# Tuning an antibody against a copper-transporting ATPase

The target is a copper-transporting P-type ATPase from Bacillota, possibly a single domain of it.

Target sequence: MLKKILIEGMSCNKCVAHVKEALEELKDAKSIEVNLQEKYAKVDTTSDDEEIKEKIDDAGYDVISIDNL

Starting antibody Fv, numbered sequentially along each chain: VH: QVQLVESGGGVVRPGRSLRLSCAASGFDLDLRSMNWVRQAPGKGLEWVAYINLFTNEPYYRDSVKGRFTISRDDSKNTLYLQMNSLRTEDTAVYYCARNKRKGSPDYPYFGDFDVWGLGTTVTVSS VL: DIVMTQSPLSLSVTPGEPASISCRSSQSLLDSKGKYSLDWYLQKPGHSPQLLIYLASKRFSGVPDRFSGSGSGTEYTLKISRVEAEDVGVYYCMQSLQIPPTFGQGTKLEIK

Co-folded model of the target and the binder:
Amino acid sequence: MLKKILIEGMSCNKCVAHVKEALEELKDAKSIEVNLQEKYAKVDTTSDDEEIKEKIDDAGYDVISIDNL
Amino acid sequence: QVQLVESGGGVVRPGRSLRLSCAASGFDLDLRSMNWVRQAPGKGLEWVAYINLFTNEPYYRDSVKGRFTISRDDSKNTLYLQMNSLRTEDTAVYYCARNKRKGSPDYPYFGDFDVWGLGTTVTVSS
Amino acid sequence: DIVMTQSPLSLSVTPGEPASISCRSSQSLLDSKGKYSLDWYLQKPGHSPQLLIYLASKRFSGVPDRFSGSGSGTEYTLKISRVEAEDVGVYYCMQSLQIPPTFGQGTKLEIK
Repeated sequence: MLKKILIEGMSCNKCVAHVKEALEELKDAKSIEVNLQEKYAKVDTTSDDEEIKEKIDDAGYDVISIDNL
Repeated sequence: QVQLVESGGGVVRPGRSLRLSCAASGFDLDLRSMNWVRQAPGKGLEWVAYINLFTNEPYYRDSVKGRFTISRDDSKNTLYLQMNSLRTEDTAVYYCARNKRKGSPDYPYFGDFDVWGLGTTVTVSS
Repeated sequence: DIVMTQSPLSLSVTPGEPASISCRSSQSLLDSKGKYSLDWYLQKPGHSPQLLIYLASKRFSGVPDRFSGSGSGTEYTLKISRVEAEDVGVYYCMQSLQIPPTFGQGTKLEIK
């Protein structure tokens, strides 16, 4: 399912790489997009929202919301 | 496979210098904050130095400030510890260690050492 | 500097029995994000340290579920529900709330 994740704390190009790396660890992760200016990421995954939040939290960022697209 | 391998240890007299290297493989060193941690013979663990992945800002324990310099060469994927004016109290096994969590420029993390090297021994004796 | 105090400093355990190691900090390890900046490491004889627990209670990847961490504020506990021979070594807590990160003195775990 394609999800849009609003992320706080993502303030640099290295932060984009870190978020992408974290999302790549999700189940069946594909179609990963990270937008620094608008502070969101998108991923198609079979992982649930709690798993997504945990991966982003572990990377050192805060999930504001997760929406199904 | 993710791995850290230290080298450059040895036996030296007080007042001399050594440079330790920590070669990283399986990950990009400039995408992680890195540390040196030491262990004197028969003693516990003691943090020595940290370098921030975003800013390359170094931090040191007080007892090594002005004598030790942490740095890295991203083109060689290698972390360094330049140790000057060595003292007998610096005798230890030196480990390099990687921070698991990366953070942001405004919120660095100082722990979660998820990968450790094998260690290199530094002996400072007269 | 934040002082970390472990107890006991030495522990002798019969295989299959539980073990508990305490770690106390000289100040709260609560960070601005509501997390407790406390790690547990195991150093097996002749080996480098390895991460067991981070953020006081999160088990690192590949660590057996017989290991658990708990605590808040200034008091933290590592528990091993059933000690195995491979668990021998020295256990360290470490705070990472502020520079310098500081370790406890270590707790040596032996099999009885």

All the structures and outcomes here are computed predictions about the binding interface, and none has been measured.

## The heavy-chain loops

The starting design has no reliably predicted pose, so its residues have no known contacts. Would you expect heavy F54S/S104T, in CDR-H2 and CDR-H3, to destabilise the complex? Yes, the complex is likely destabilised. The mutant loses an aromatic ring and gains a methyl group, but without a dependable structure, the cause is unclear.

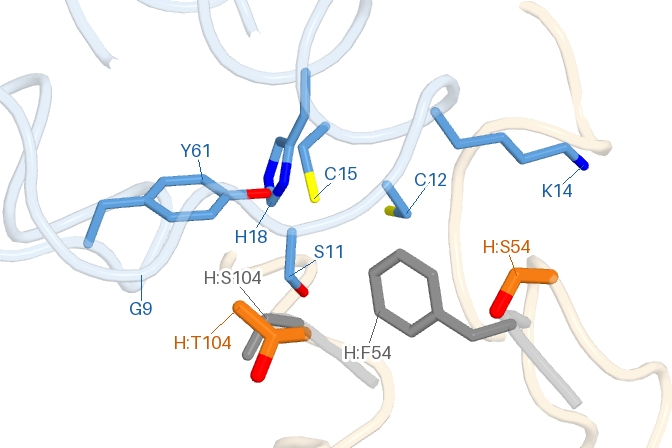
Heavy F54S/S104T, with old side chains in gray, new ones in orange, and target residues including C12, K14 and H18 in blue. Throughout, dashed lines are the polar contacts of just the one model drawn; the text follows the consensus of the predictions, so the two can differ.

True or false: heavy L31P, in CDR-H1, would boost affinity? False; predicted affinity stays level. The proline only grazes the target's H18, and the substitution is not kept.

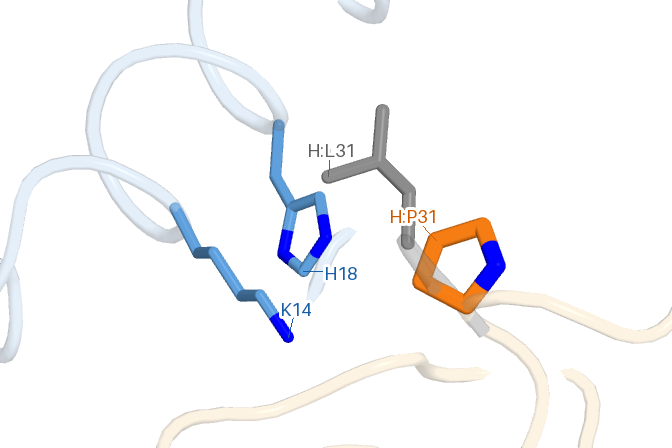
Heavy L31P beside target K14 and H18.

Would heavy D106Y, in CDR-H3, make the antibody bind any differently from the starting design? Yes, it is predicted to bind more weakly. A small acid becomes a bulky aromatic, but the pose remains too uncertain to show why that hurts.

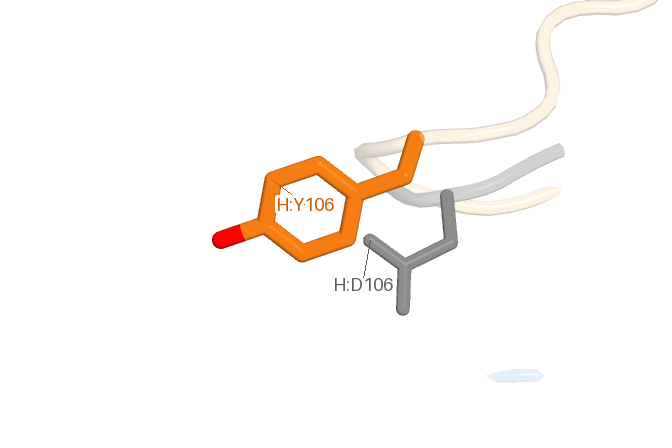
Heavy D106Y, with the old binder laid onto the new pose and no target residue close enough to draw.

What is the verdict on its neighbour, heavy P105F? The prediction is unfavorable. Proline restricts the backbone, so replacing it may loosen CDR-H3, though there are no trustworthy contacts to confirm this.

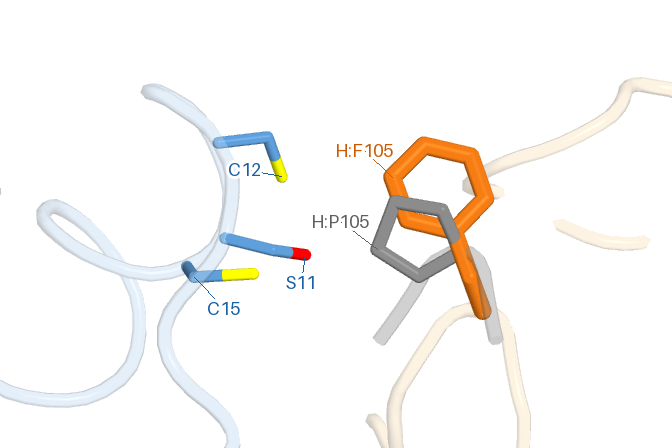
Heavy P105F beside target S11, C12 and C15.

Should heavy D30E/F54N destabilise the complex? No, stability likely stays the same. A longer acid in CDR-H1 and a small amide in CDR-H2 leave the pose unresolved, and neither is carried forward.

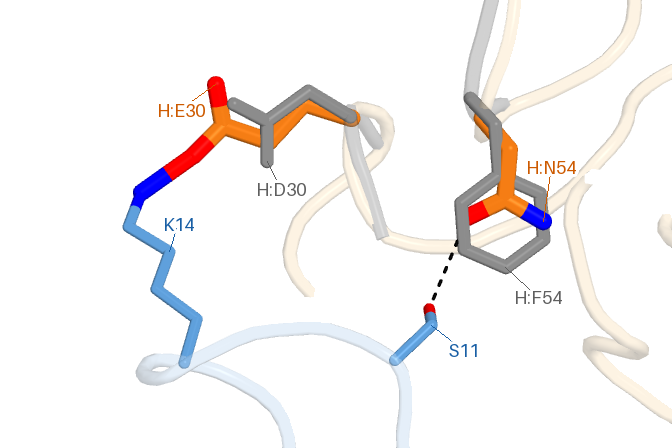
Heavy D30E/F54N near target S11 and K14, with the old binder laid onto the new pose.

Is it true that heavy L53Q/R101K would raise affinity? No, predicted affinity goes down. The first substitution adds polarity, while the second keeps a positive charge in a different shape. Their effects cannot be separated.

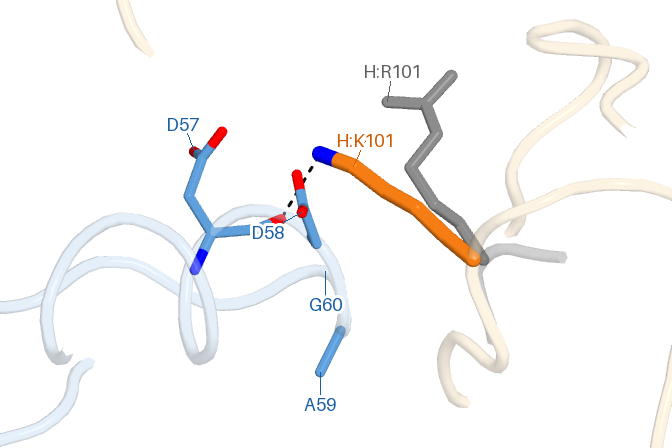
Heavy R101K beside target D57, D58, A59 and G60.

Would heavy P105L change how well the antibody binds? Yes, modelled binding is weaker, again with no settled pose. Both an aliphatic and an aromatic replacement lose ground here, which suggests that proline's rigidity or compactness matters.

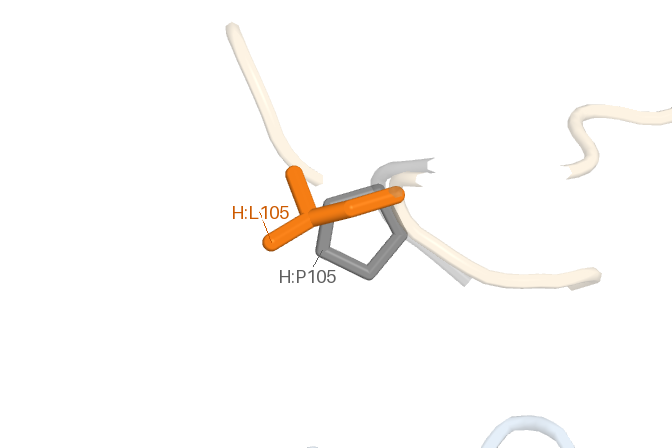
Heavy P105L, with the old binder overlaid on the new pose and no target residue within drawing range.

How does heavy F54H/P105Y fare? It is predicted to be detrimental. That fits a preference for proline at heavy 105, although the histidine may contribute and no contacts can be assigned.

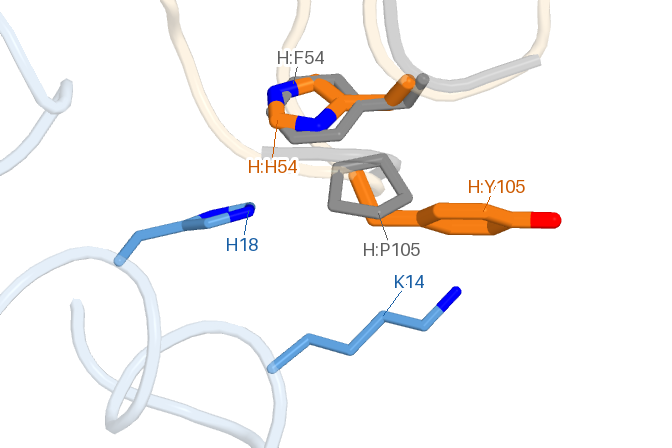
Heavy F54H/P105Y near target K14 and H18, with the old binder laid onto the new pose.

## CDR-H3 and the light-chain framework

Would you expect heavy K100R, early in CDR-H3, to make the complex less stable? No, its stability is likely unchanged. Arginine preserves the positive charge, and the pose stays uncertain.

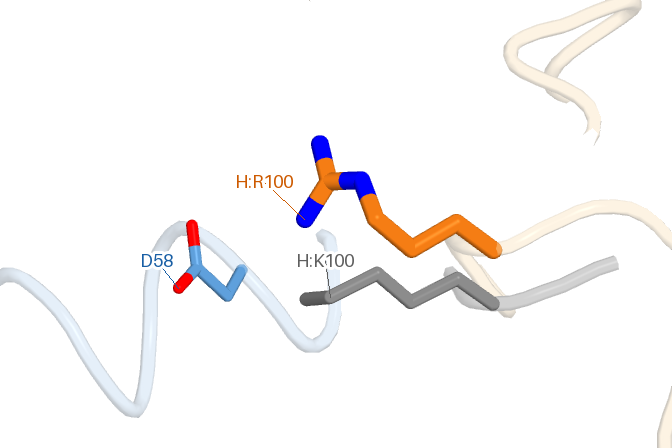
Heavy K100R beside target D58.

True or false: removing that charge with heavy K100M would improve affinity? False; computed affinity holds level. The charge seems to matter little in the starting design, which remains the best design so far.

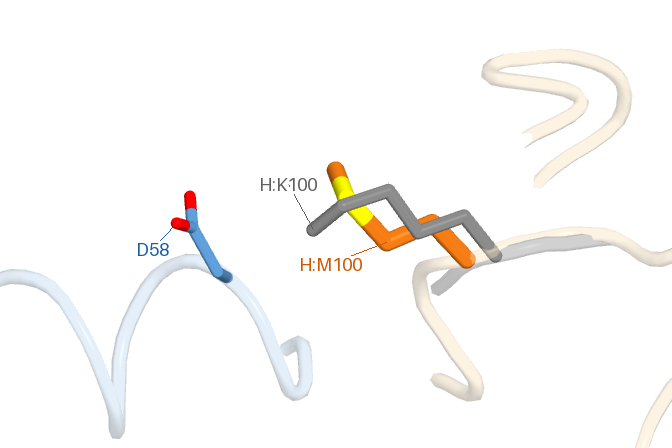
Heavy K100M beside target D58.

Would light Y54R, a framework substitution, leave the antibody binding any differently? Yes, it is predicted to bind more strongly, and this mutant becomes the best design so far. A defined pose emerges, with light R54 forming a salt bridge to the target's D58. That aspartate lies on an acidic stretch of helix, alongside target E54 and D57. Arginine offers a complementary charge that tyrosine lacks, which plausibly helps anchor the antibody in one orientation.

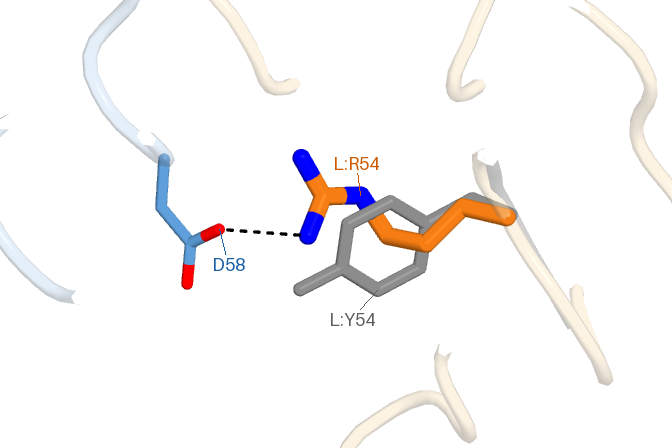
Light Y54R beside target D58.

## Around the target's K14 and H18

In this pose, heavy L53 makes a backbone hydrogen bond to target K14 and rests against H18, while the backbone of heavy G103 hydrogen-bonds to target A59 and Y61. What is the verdict on heavy L53E/G103P? It is neutral in the prediction, so neither substitution is kept.

Heavy E53 retains the bond to K14 and hydrogen-bonds to H18. Heavy P103, which has no backbone NH to donate, lies against target G60 and Y61 without glycine's bonds. As the pose shifts, heavy L31 gains contact with target A17, and heavy R101 with H18 and A22. Meanwhile heavy F54 and K102 leave H18, and K102 loses a salt bridge to target E21. The gains and losses appear to cancel.

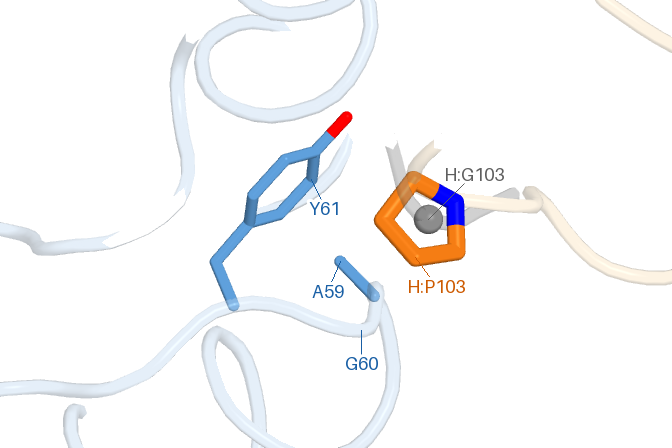
Heavy G103P beside target A59, G60 and Y61.

Would heavy L53Y, replacing the same leucine against target H18, destabilise the complex? No, the complex is likely stabilised by a large margin, and the substitution joins light Y54R in the best design so far. Tyrosine keeps the backbone bond and now lies against both K14 and H18 of the target, although heavy F54 loses touch with H18. The broad, flat ring probably covers the lysine's hydrocarbon stem and the histidine better than leucine can.

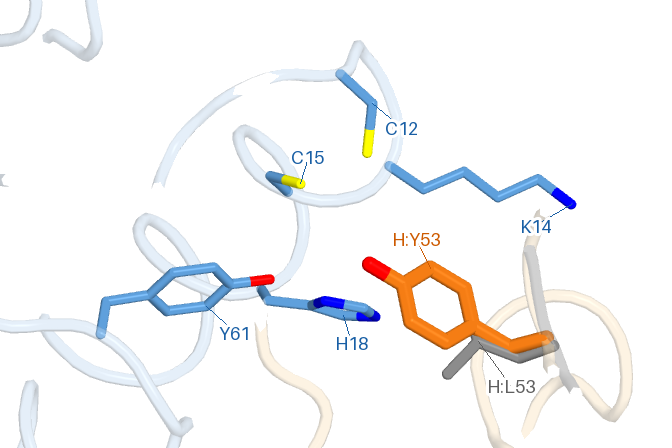
Heavy L53Y among target C12, K14, C15, H18 and Y61.

Heavy L31 nestles against target K14 and A17 and makes a backbone hydrogen bond to H18. True or false: heavy L31E would boost affinity? False; predicted affinity falls steeply. The glutamate finds no lasting contact, and the antibody adopts a different pose. An acid near a lysine looks attractive, but this spot seems to reward nonpolar contact, and shielding a charge from water is costly. Proline, tolerated here in the starting design, is also nonpolar.

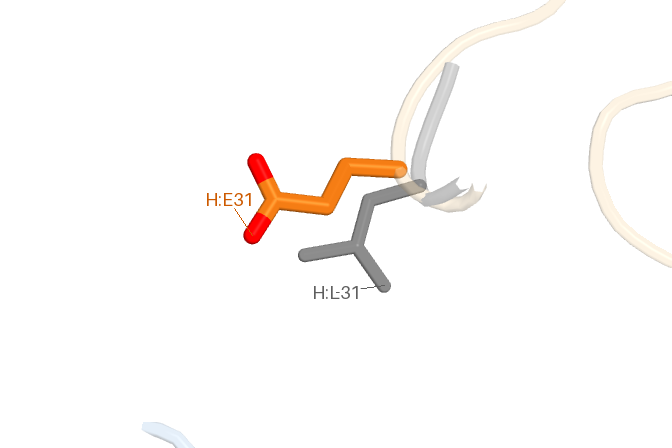
Heavy L31E, with the old binder laid onto the new pose and no target residue near enough to show.

Heavy Y53 covers target K14 and H18, with a backbone bond to K14. Would heavy Y53W bind any differently from the best design so far? Yes, it is expected to bind far more weakly. Tryptophan still touches both residues, but the pose shifts and the backbone bond disappears. So do heavy D30's bond to K14, heavy F54's packing on K14 and heavy K102's bond to target A59. Leucine, glutamate and tyrosine all allow the backbone bond at heavy 53, so the double ring is probably too bulky.

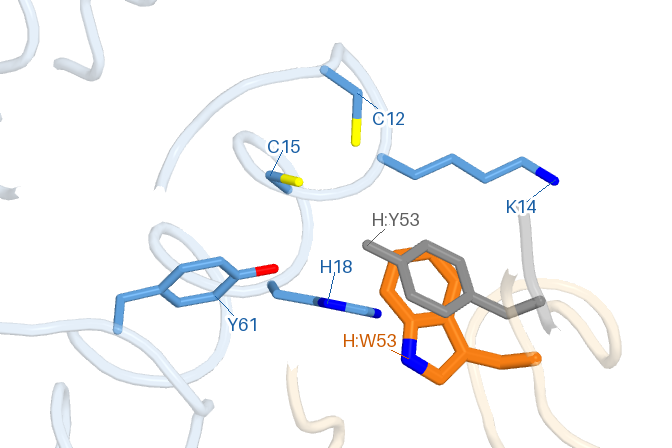
Heavy Y53W among target C12, K14, C15, H18 and Y61.

## CDR-H3 and CDR-L3

Heavy S104 sits against G9 in a target loop. What is the verdict on heavy S104M? It is predicted to be strongly detrimental. The antibody takes a different pose, with methionine against target H18, E21 and A59. The space beside G9 may fit only a small side chain. The earlier mutant carrying heavy S104T is consistent with that, though it included a second substitution.

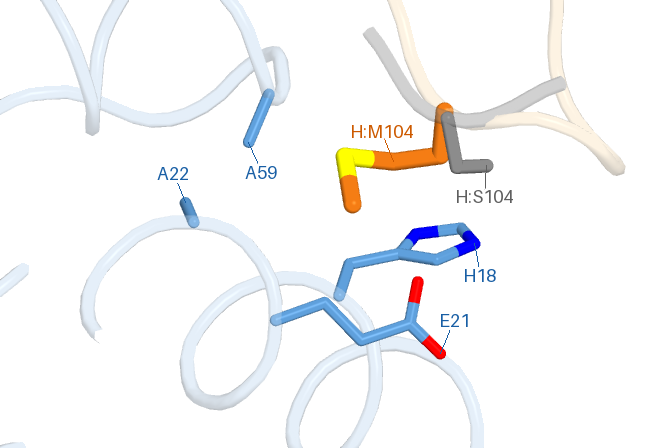
Heavy S104M near target H18, E21, A22 and A59, with the old binder laid onto the new pose.

Heavy K100 leans on target D58, while light I99, in CDR-L3, has no consistent target contact. Would you expect heavy K100F/light I99V to destabilise the complex? No, the complex is likely stabilised, and both substitutions are kept. Heavy F100 still leans on D58, light V99 makes no steady contact either, and light K35 loses a salt bridge to target D57.

These contacts don't explain the gain, and neither substitution can take the credit alone. Together with the neutral arginine and methionine mutants, the result does suggest that heavy 100 needs no positive charge.

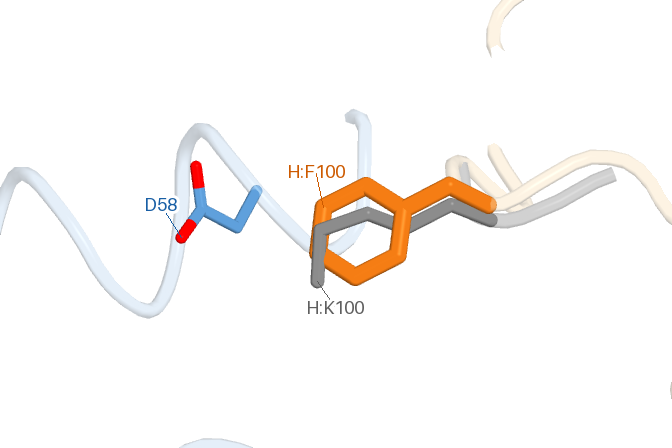
Heavy K100F beside target D58.

## The whole interface

The best design overall carries heavy L53Y/K100F and light Y54R/I99V. It is predicted to bind far better than the start, with a confidently modelled interface.

Final sequence: VH: QVQLVESGGGVVRPGRSLRLSCAASGFDLDLRSMNWVRQAPGKGLEWVAYINYFTNEPYYRDSVKGRFTISRDDSKNTLYLQMNSLRTEDTAVYYCARNFRKGSPDYPYFGDFDVWGLGTTVTVSS VL: DIVMTQSPLSLSVTPGEPASISCRSSQSLLDSKGKYSLDWYLQKPGHSPQLLIRLASKRFSGVPDRFSGSGSGTEYTLKISRVEAEDVGVYYCMQSLQVPPTFGQGTKLEIK

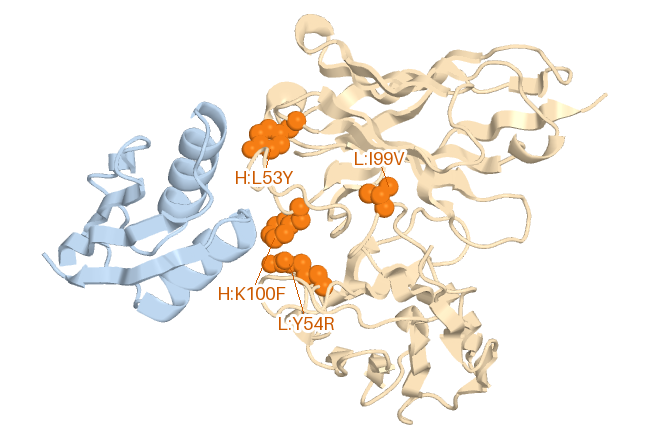
The final complex, with the target in pale blue, the binder in pale orange and side chains that differ from the start as orange spheres.

So what does this target want from a binder? At the helix bearing its K14 and H18, the predictions favor nonpolar and aromatic side chains of the right size: leucine at heavy 31, tyrosine at heavy 53, and the retained phenylalanine at heavy 54, which also reaches target C12. Backbone hydrogen bonds from heavy D30, L31 and Y53 accompany this packing.

Along the target's G9, C12 and A59 to Y61, they favor a close-fitting CDR-H3. Heavy K102 and G103 bond through their backbones, heavy R101 and Y109 meet target G60, and the compact heavy S104 and P105 sit against G9 and C12.

At the acidic patch, they favor positive charges from the light chain. Light R54 pairs with target D58, light K58 with target E54 and D58, and light K33 with target D62, while heavy 100 can pack there uncharged.

The predictions argue against an acid at heavy 31, a ring as large as tryptophan's at heavy 53, and bulky replacements at heavy 104 to 106.